Student: What chemical problem does this site on the bacterial flagellar protein FliL pose?

Tutor: It sets oily and aromatic side chains on strands beside positively charged residues, some on a neighbouring helical stretch. A binder has to cover the oily surface while accommodating those charges and the backbone's hydrogen-bonding groups.

Student: The target sequence is: MVWKSKKGFKWMLLSFVIITFLSACNSEEEVEEPEVIREGPPPLENPQYVDLGTFIVNMPGDKYFLKSSIQIAFNDPIPKAWMQARLPIVKDMLVTHLQTISVEQFDDLRSRPIIKNDIKLRINSLFPNKPQWEDAAPVRKILFSEFYRQ

The starting design, a 93-residue minibinder, is: GLSPKAFFDEDGQPLIMVKDLETGELAGAVSPEGELSNVTPEEMKKLLREHKDEELDKKIDEALEILRRAREEDPDNENIDKAIELLEDVKNN

Backbone model:
Amino acid sequence: MVWKSKKGFKWMLLSFVIITFLSACNSEEEVEEPEVIREGPPPLENPQYVDLGTFIVNMPGDKYFLKSSIQIAFNDPIPKAWMQARLPIVKDMLVTHLQTISVEQFDDLRSRPIIKNDIKLRINSLFPNKPQWEDAAPVRKILFSEFYRQ
Amino acid sequence: GLSPKAFFDEDGQPLIMVKDLETGELAGAVSPEGELSNVTPEEMKKLLREHKDEELDKKIDEALEILRRAREEDPDNENIDKAIELLEDVKNN
């Protein structure tokens, strides 16, 4: 009935595969590894948040507006501070990109996670190629309190 | 005062974020799966109960409206139910 249950099932299967790999690495003797059976991505160790605010943009066709309030989550305060100093660049990119989302694309609920993940990738592409931190994709999550057209 | 708000990540999973309106800083965040949490659900409930007043109750109602609307669009998402239960527990106690 609901396609989201497939998503949970896939993650459970992935956990079992990981356990098999660990036994093949010949190190199972020294480890009780409850985290190996965890579903989904690991928790953020030290969640840090930046509020990007609210965006209101014209959608293609000029009949509708898209409204979204966006925050982003980091696990490292260093890339967070780097981005906070450069918020106008982030906001300008988002305004430009959000204007490209068609009404047809937006109204297809299957496209919503794809659109949101694309925004995350575009934000992560703004960091320098050789940063002062190890994580190549410092934005771990994007958070939306509003995401609708009007 | 405190301002709880409901957010959703790129996968549609809920997060309750509480902002301290006097400082503009984050007072706490809880997700039902724990991934985005920096406080426990019990710590979040305690925080909200300690600051309970008419304005906070109104903001909790606004967050609940958002969560209930999201539940209509994603009825099998148990984490939305858990976020609703957290805020309802604060309201009723």
């Amino acid at each position: 009935m609901v396609w989201k249950s497939k998503k949970g099932f896939k993650w459970m299967l992935l956990s079992f595969v990981i356990i098999t790999f660990l036994s093949a690495c010949n190190s199972e003797e020294e480890v009780e590894e409850p985290e190996v059976i965890r579903e989904g991505p690991p928790p953020l160790e030290n969640p840090q948040y930046v509020d990007l605010g609210t965006f209101i943009v014209n959608m293609p066709g000029d009949k509708y507006f898209l409204k979204s309030s966006i925050q982003i989550a980091f696990n490292d305060p260093i890339p967070k501070a780097w981005m906070q100093a450069r918020l106008p660049i982030v906001k300008d990119m988002l305004v430009t990109h959000l204007q490209t989302i068609s009404v047809e694309q937006f109204d297809d609920l299957r496209s919503r996670p794809i659109i949101k993940n694309d925004i995350k990738l575009r934000i992560n592409s703004l960091f320098p190629n050789k940063p002062q931190w190890e994580d190549a994709a410092p934005v771990r999550k994007i958070l939306f309190s509003e995401f609708y057209r009007q | 005062g405190l301002s709880p708000k409901a957010f959703f990540d790129e996968d549609g999973q809920p997060l309750i974020m509480v902002k301290d309106l006097e400082t503009g800083e984050l007072a706490g965040a809880v997700s039902p799966e724990g991934e985005l949490s920096n406080v426990t659900p019990e710590e979040m409930k305690k925080l909200l109960r300690e600051h309970k007043d008419e304005e906070l109750d109104k903001k909790i109602d606004e967050a609940l409206e958002i969560l209930r609307r999201a539940r209509e669009e994603d009825p099998d998402n148990e984490n939305i139910d858990k976020a609703i239960e957290l805020l309802e527990d604060v309201k009723n106690n």

How do they meet?

Tutor: All structures and rankings here are computed, not measured in an assay. The binder's Phe8 and Glu10 form backbone hydrogen bonds with the target's Phe144 and Ile142, with hydrophobic packing and salt bridges around them. This design is the first template, the best so far, against which a candidate is compared.

Student: What does F7M + E10D do?

Tutor: It ranks lower, with no reliable pose. In the template, Phe7 on the first strand rests against the target's Gln71, Leu143, Phe144 and Ser145, while Glu10 in the following loop forms a salt bridge with the target's Lys120. Methionine lacks the flat ring and aspartate has less reach, so either could be responsible.

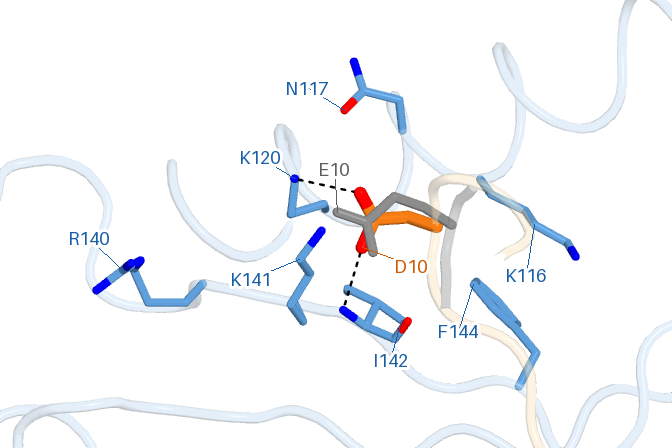
E10D is shown near the target's Lys116, Asn117, Lys120 and Ile142, with the old side chain gray, the new one orange and target residues blue. Each close-up shows one of several predicted models, with close polar atoms joined by dashes; the description keeps to bonds found in a majority of the models.

Student: And M17I + L26Y?

Tutor: That is a far poorer predicted binder. Met17 on the second strand and Leu26 in a loop both lie against the target's Tyr49, and Met17 also meets its Gln71. Branched isoleucine or bulky tyrosine may fit badly there, but the candidate's placement is too uncertain to tell.

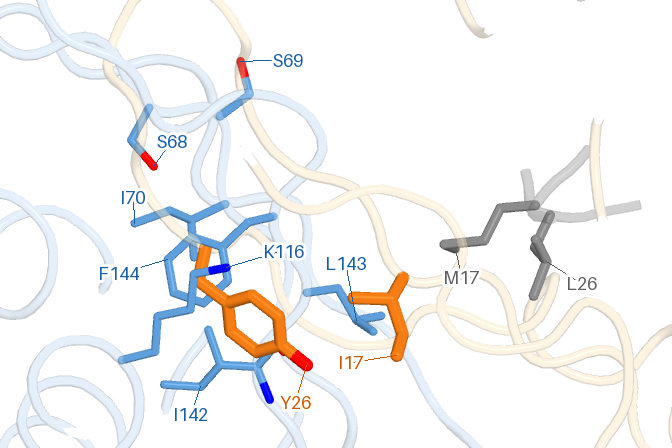
M17I + L26Y is overlaid on the template's pose, with the target's Ser69, Leu143 and Phe144.

Student: How about F7Q + D11W?

Tutor: It ranks far lower and has no dependable pose. Glutamine puts a polar amide where Phe7 covers the target's Leu143 and Phe144. Tryptophan removes the loop charge that pairs Asp11 with the target's Lys141. Both are plausible costs.

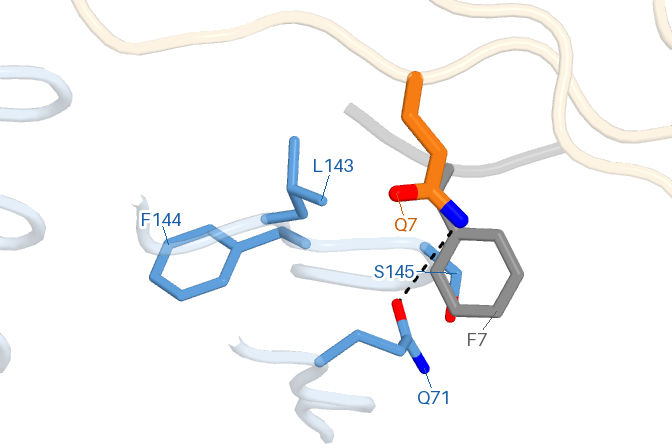
F7Q appears with the target's Gln71, Leu143, Phe144 and Ser145.

Student: What comes of E10Y + E35V?

Tutor: A much poorer predicted binder, with no trustworthy placement. Tyrosine may be too large where Glu10 lies against the target's Lys116 and Asn117. Glu35, in another loop, bonds to the target's Leu44 backbone to backbone, and valine might disfavor that geometry.

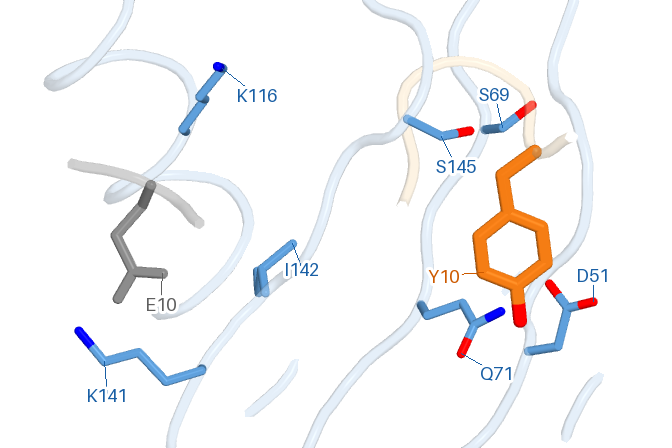
E10Y is laid onto the template's pose, with the target's Lys116, Lys141 and Ile142.

Student: What about E10Q + L26H?

Tutor: This candidate ranks higher and becomes the template. Glutamine matches glutamate's length, and it keeps both the packing against the target's Lys116 and Asn117 and the hydrogen bonds to its Ile142 backbone. His26 takes over leucine's contact with the target's Tyr49. The salt bridges from binder positions 10 and 11 disappear, so they seem dispensable, but the contacts don't explain the gain.

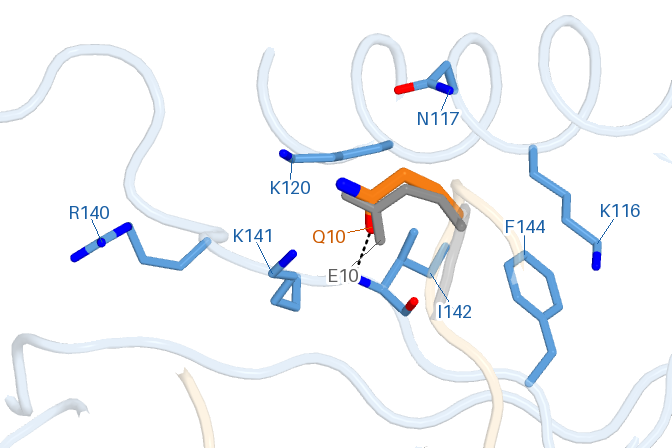
E10Q is drawn with the target's Lys116, Asn117, Lys120 and Ile142.

Student: How does G34L + L36M fare?

Tutor: It is a poorer predicted binder. Both sit in a loop, where Gly34 grazes the target's Pro43 and Leu34 finds no lasting partner. Met36 keeps leucine's contacts with the target's Leu44, Lys141 and Leu143, and adds packing and a backbone hydrogen bond with its Tyr49. The binder's Glu35 reaches the target's Pro43, but His26 loses the target's Tyr49. That loss, or a loop stiffened by replacing glycine, may outweigh the additions.

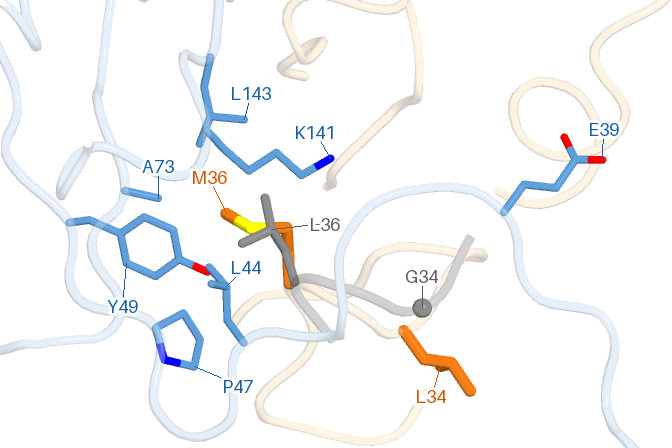
G34L + L36M is shown with the target's Leu44, Tyr49, Lys141 and Leu143.

Student: And E33S + L36D?

Tutor: It ranks much lower, and its pose is unresolved. Serine cannot keep Glu33's salt bridge to the target's Lys141. Aspartate brings a charge to where Leu36 touches the target's Leu44 and Leu143, probably a poor trade on oily surface.

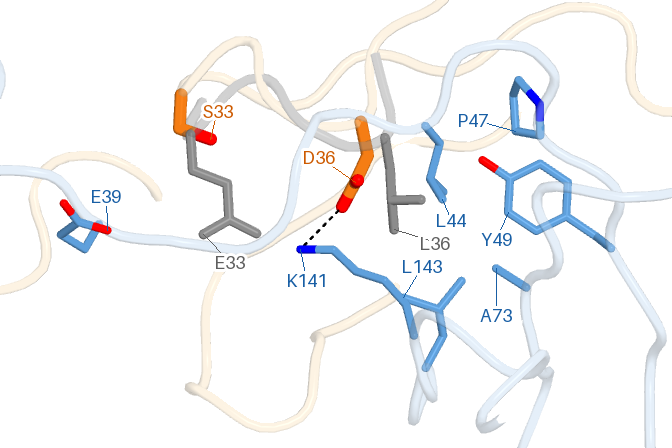
E33S + L36D appears with the target's Leu44, Lys141 and Leu143.

Student: What happens with L36M + S37M?

Tutor: The result is a far poorer predicted binder that cannot be placed reliably. Ser37 only brushes the target's Pro43 and Leu44, so methionine may crowd the loop. L36M retains a pose when paired with G34L, which casts suspicion on S37M or on this combination.

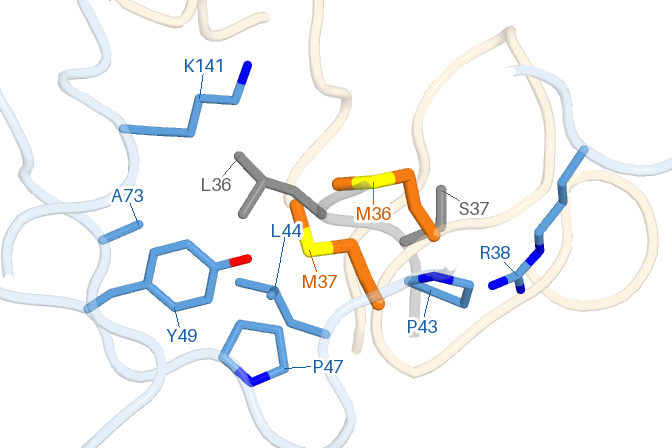
L36M + S37M is overlaid on the template's pose, with the target's Pro43, Leu44 and Tyr49.

Student: What of A6T + G34W?

Tutor: It ranks far lower, again without a settled pose. Ala6 on the first strand lightly touches the target's Phe144 and Ser145, as Gly34 does its Pro43. Both mutations add bulk where there may be little room, and tryptophan also removes glycine's backbone freedom.

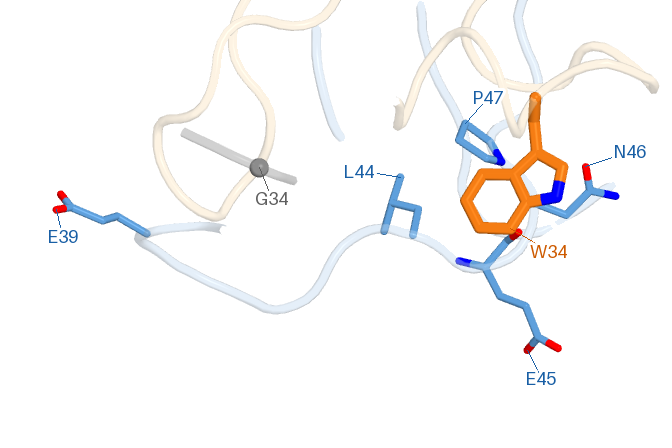
G34W is laid onto the template's pose, near the target's Leu44, Glu45 and Pro47.

Student: And G12D + L15Y?

Tutor: This is a better predicted binder, and both second-strand mutations enter the template. Gly12 has no steady partner, whereas Asp12 forms a salt bridge with the target's Lys116. Tyr15 covers the target's Leu143 as leucine does, with a broader face. The pose shifts: the binder's Met17, Ala29 and Leu36 gain the target's Leu143, Tyr49 and Asn75 respectively, while Glu35 and Leu36 let go of the target's Leu44. The new charge pair and the repacking may both help.

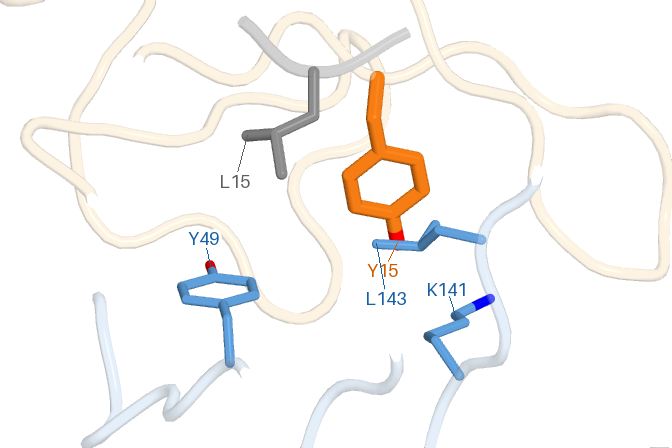
L15Y is drawn with the target's Tyr49, Lys141 and Leu143.

Student: What does D9W + E35D do?

Tutor: It ranks far lower, with no credible pose. In this template, first-strand Asp9 and loop residue Glu35 both pack against the target's Lys141 and pair with its charge. Removing one acid and shortening the other probably weakens that arrangement.

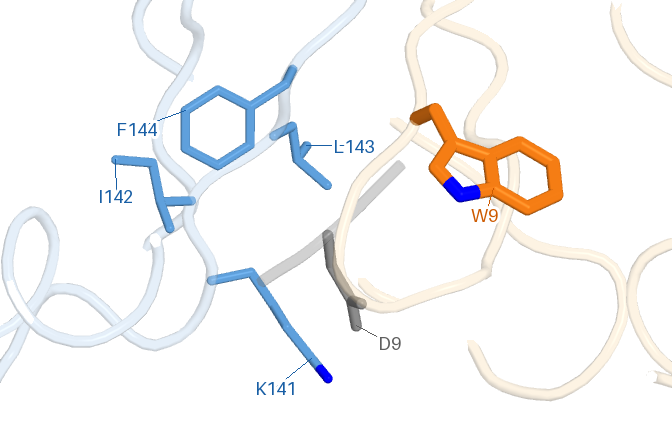
D9W is overlaid on the template's pose, with the target's Lys141, Ile142 and Leu143.

Student: How about F7V + L36E?

Tutor: It is a much poorer predicted binder whose position stays uncertain. Valine likely covers less of the target's Leu143 and Phe144 than Phe7 does. Leu36 now lies against the target's Asn75, Arg140 and Lys141, with a backbone hydrogen bond to its Tyr49. Glutamate might seem suited to those charges, but leucine may be using the side chains' nonpolar stems.

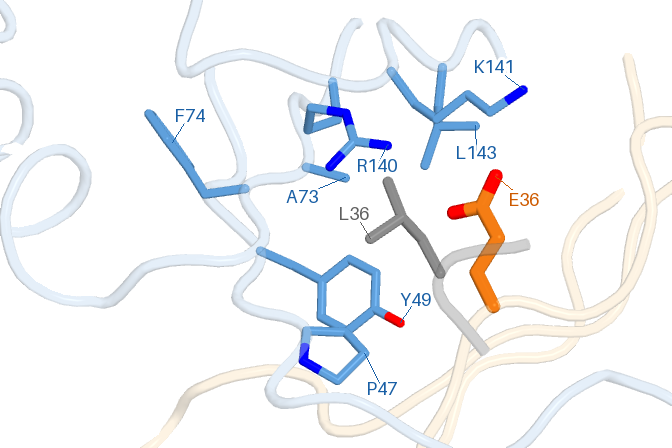
L36E is shown with the target's Tyr49, Arg140, Lys141 and Leu143.

Student: What about Q10E + H26L, restoring the starting residues?

Tutor: It ranks lower. Glu10 regains its salt bridge with the target's Lys120 and adds a backbone hydrogen bond to its Asn117. Leu26 still touches the target's Tyr49, but cannot make the hydrogen bond that His26 now gives its Gln71. The pose shifts, and the binder's Lys19 loses a salt bridge with the target's Asp51. Gln10 and His26 are thus favored as a pair in both backgrounds, though their shares remain unknown.

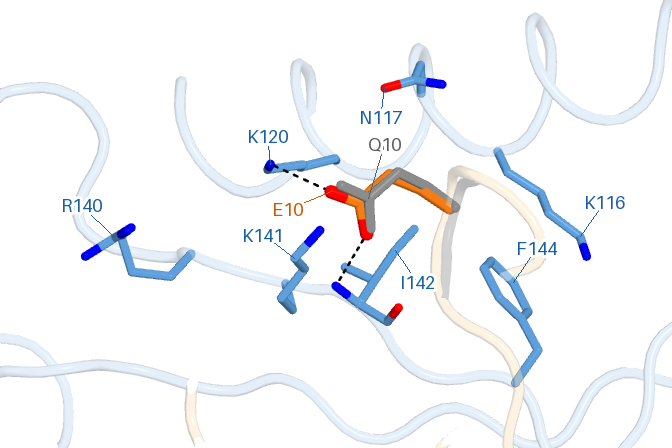
Q10E appears with the target's Lys116, Asn117, Lys120 and Ile142.

Student: And E25D + N92Q?

Tutor: That ranks higher and becomes the template. Position 25 is in a loop and position 92 in the third helix, and neither holds a steady target contact before or after. The contacts don't explain this gain.

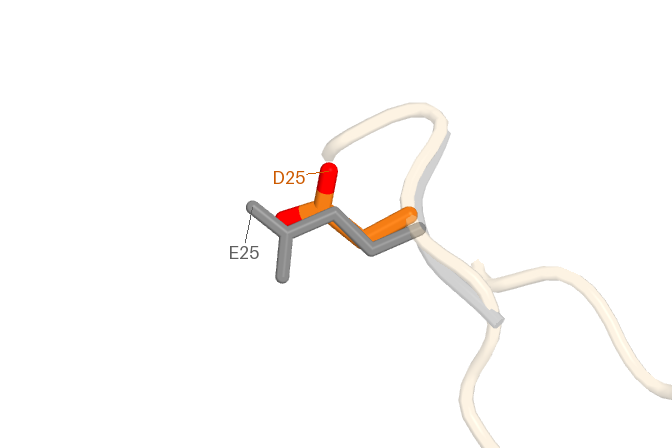
E25D is shown with no target residue close enough to draw.

Student: What comes of Q10G + S37F?

Tutor: A far poorer predicted binder, lacking a reliable pose. Glycine removes the side chain that Gln10 lays against the target's Lys116, Asn117, Lys120, Lys141 and Ile142, and may loosen the backbone pairing. Phenylalanine adds a large ring where Ser37 just skims the target's Pro47 and Tyr49.

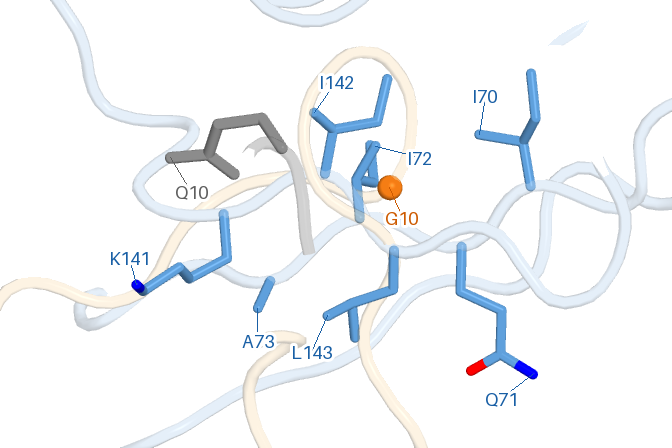
Q10G is laid onto the template's pose, with the target's Lys141, Ile142 and Leu143.

Student: How does S31D + E33G fare?

Tutor: It ranks much lower. Neither loop position has a steady target contact in the template or the candidate. Elsewhere, the binder's Ala6 loses a backbone hydrogen bond to the target's Ser145, and its Glu35 and Leu36 stop packing against the target's Lys141 and Asn75 respectively. The loop may be positioning its neighbours, so that changes to it act indirectly.

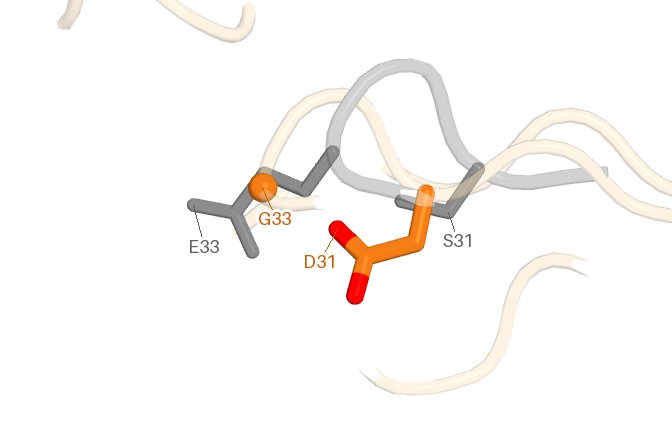
S31D + E33G is shown with no target residue near enough to draw.

Student: Which design is best overall?

Tutor: The one carrying E10Q + G12D + L15Y + E25D + L26H + N92Q. It ranks far higher than the start and has a confidently predicted interface. Its sequence is: GLSPKAFFDQDDQPYIMVKDLETGDHAGAVSPEGELSNVTPEEMKKLLREHKDEELDKKIDEALEILRRAREEDPDNENIDKAIELLEDVKQN

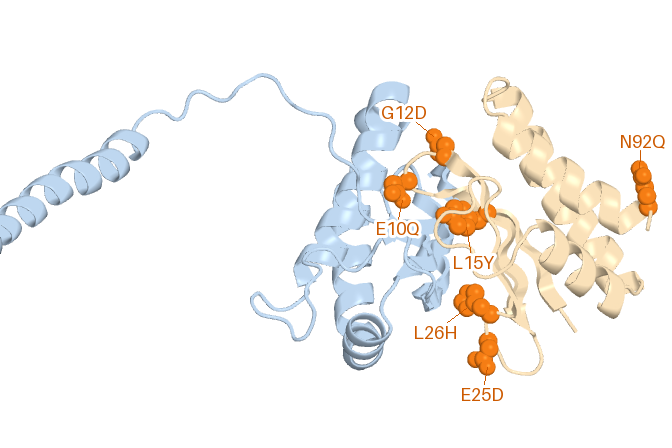
The final complex shows the target in pale blue and the binder in pale orange, with side chains that differ from the start as orange spheres.

Student: So what does this target want from a binder?

Tutor: The predictions favor backbone pairing from binder positions 8 and 10 to the target's Phe144 and Ile142, with aromatic Phe7 alongside. The binder's Tyr15 and Met17 cover the target's Leu143, while its Met17, His26 and Ala29 gather around the target's Tyr49. They favor neutral glutamine at position 10 together with histidine at 26, which can hydrogen bond to the target's Gln71, and leucine at 36. The binder's acids Asp9 and Glu35 meet the target's Lys141, its Asp12 meets the target's Lys116, and its Lys19 answers the target's Asp51.

They disfavor candidates that replace Phe7, put an acid at 36, add bulk at 34 or 37, or combine S31D + E33G. Since every mutation comes with a partner, these are preferences inferred from pairs, and none is established for a single residue.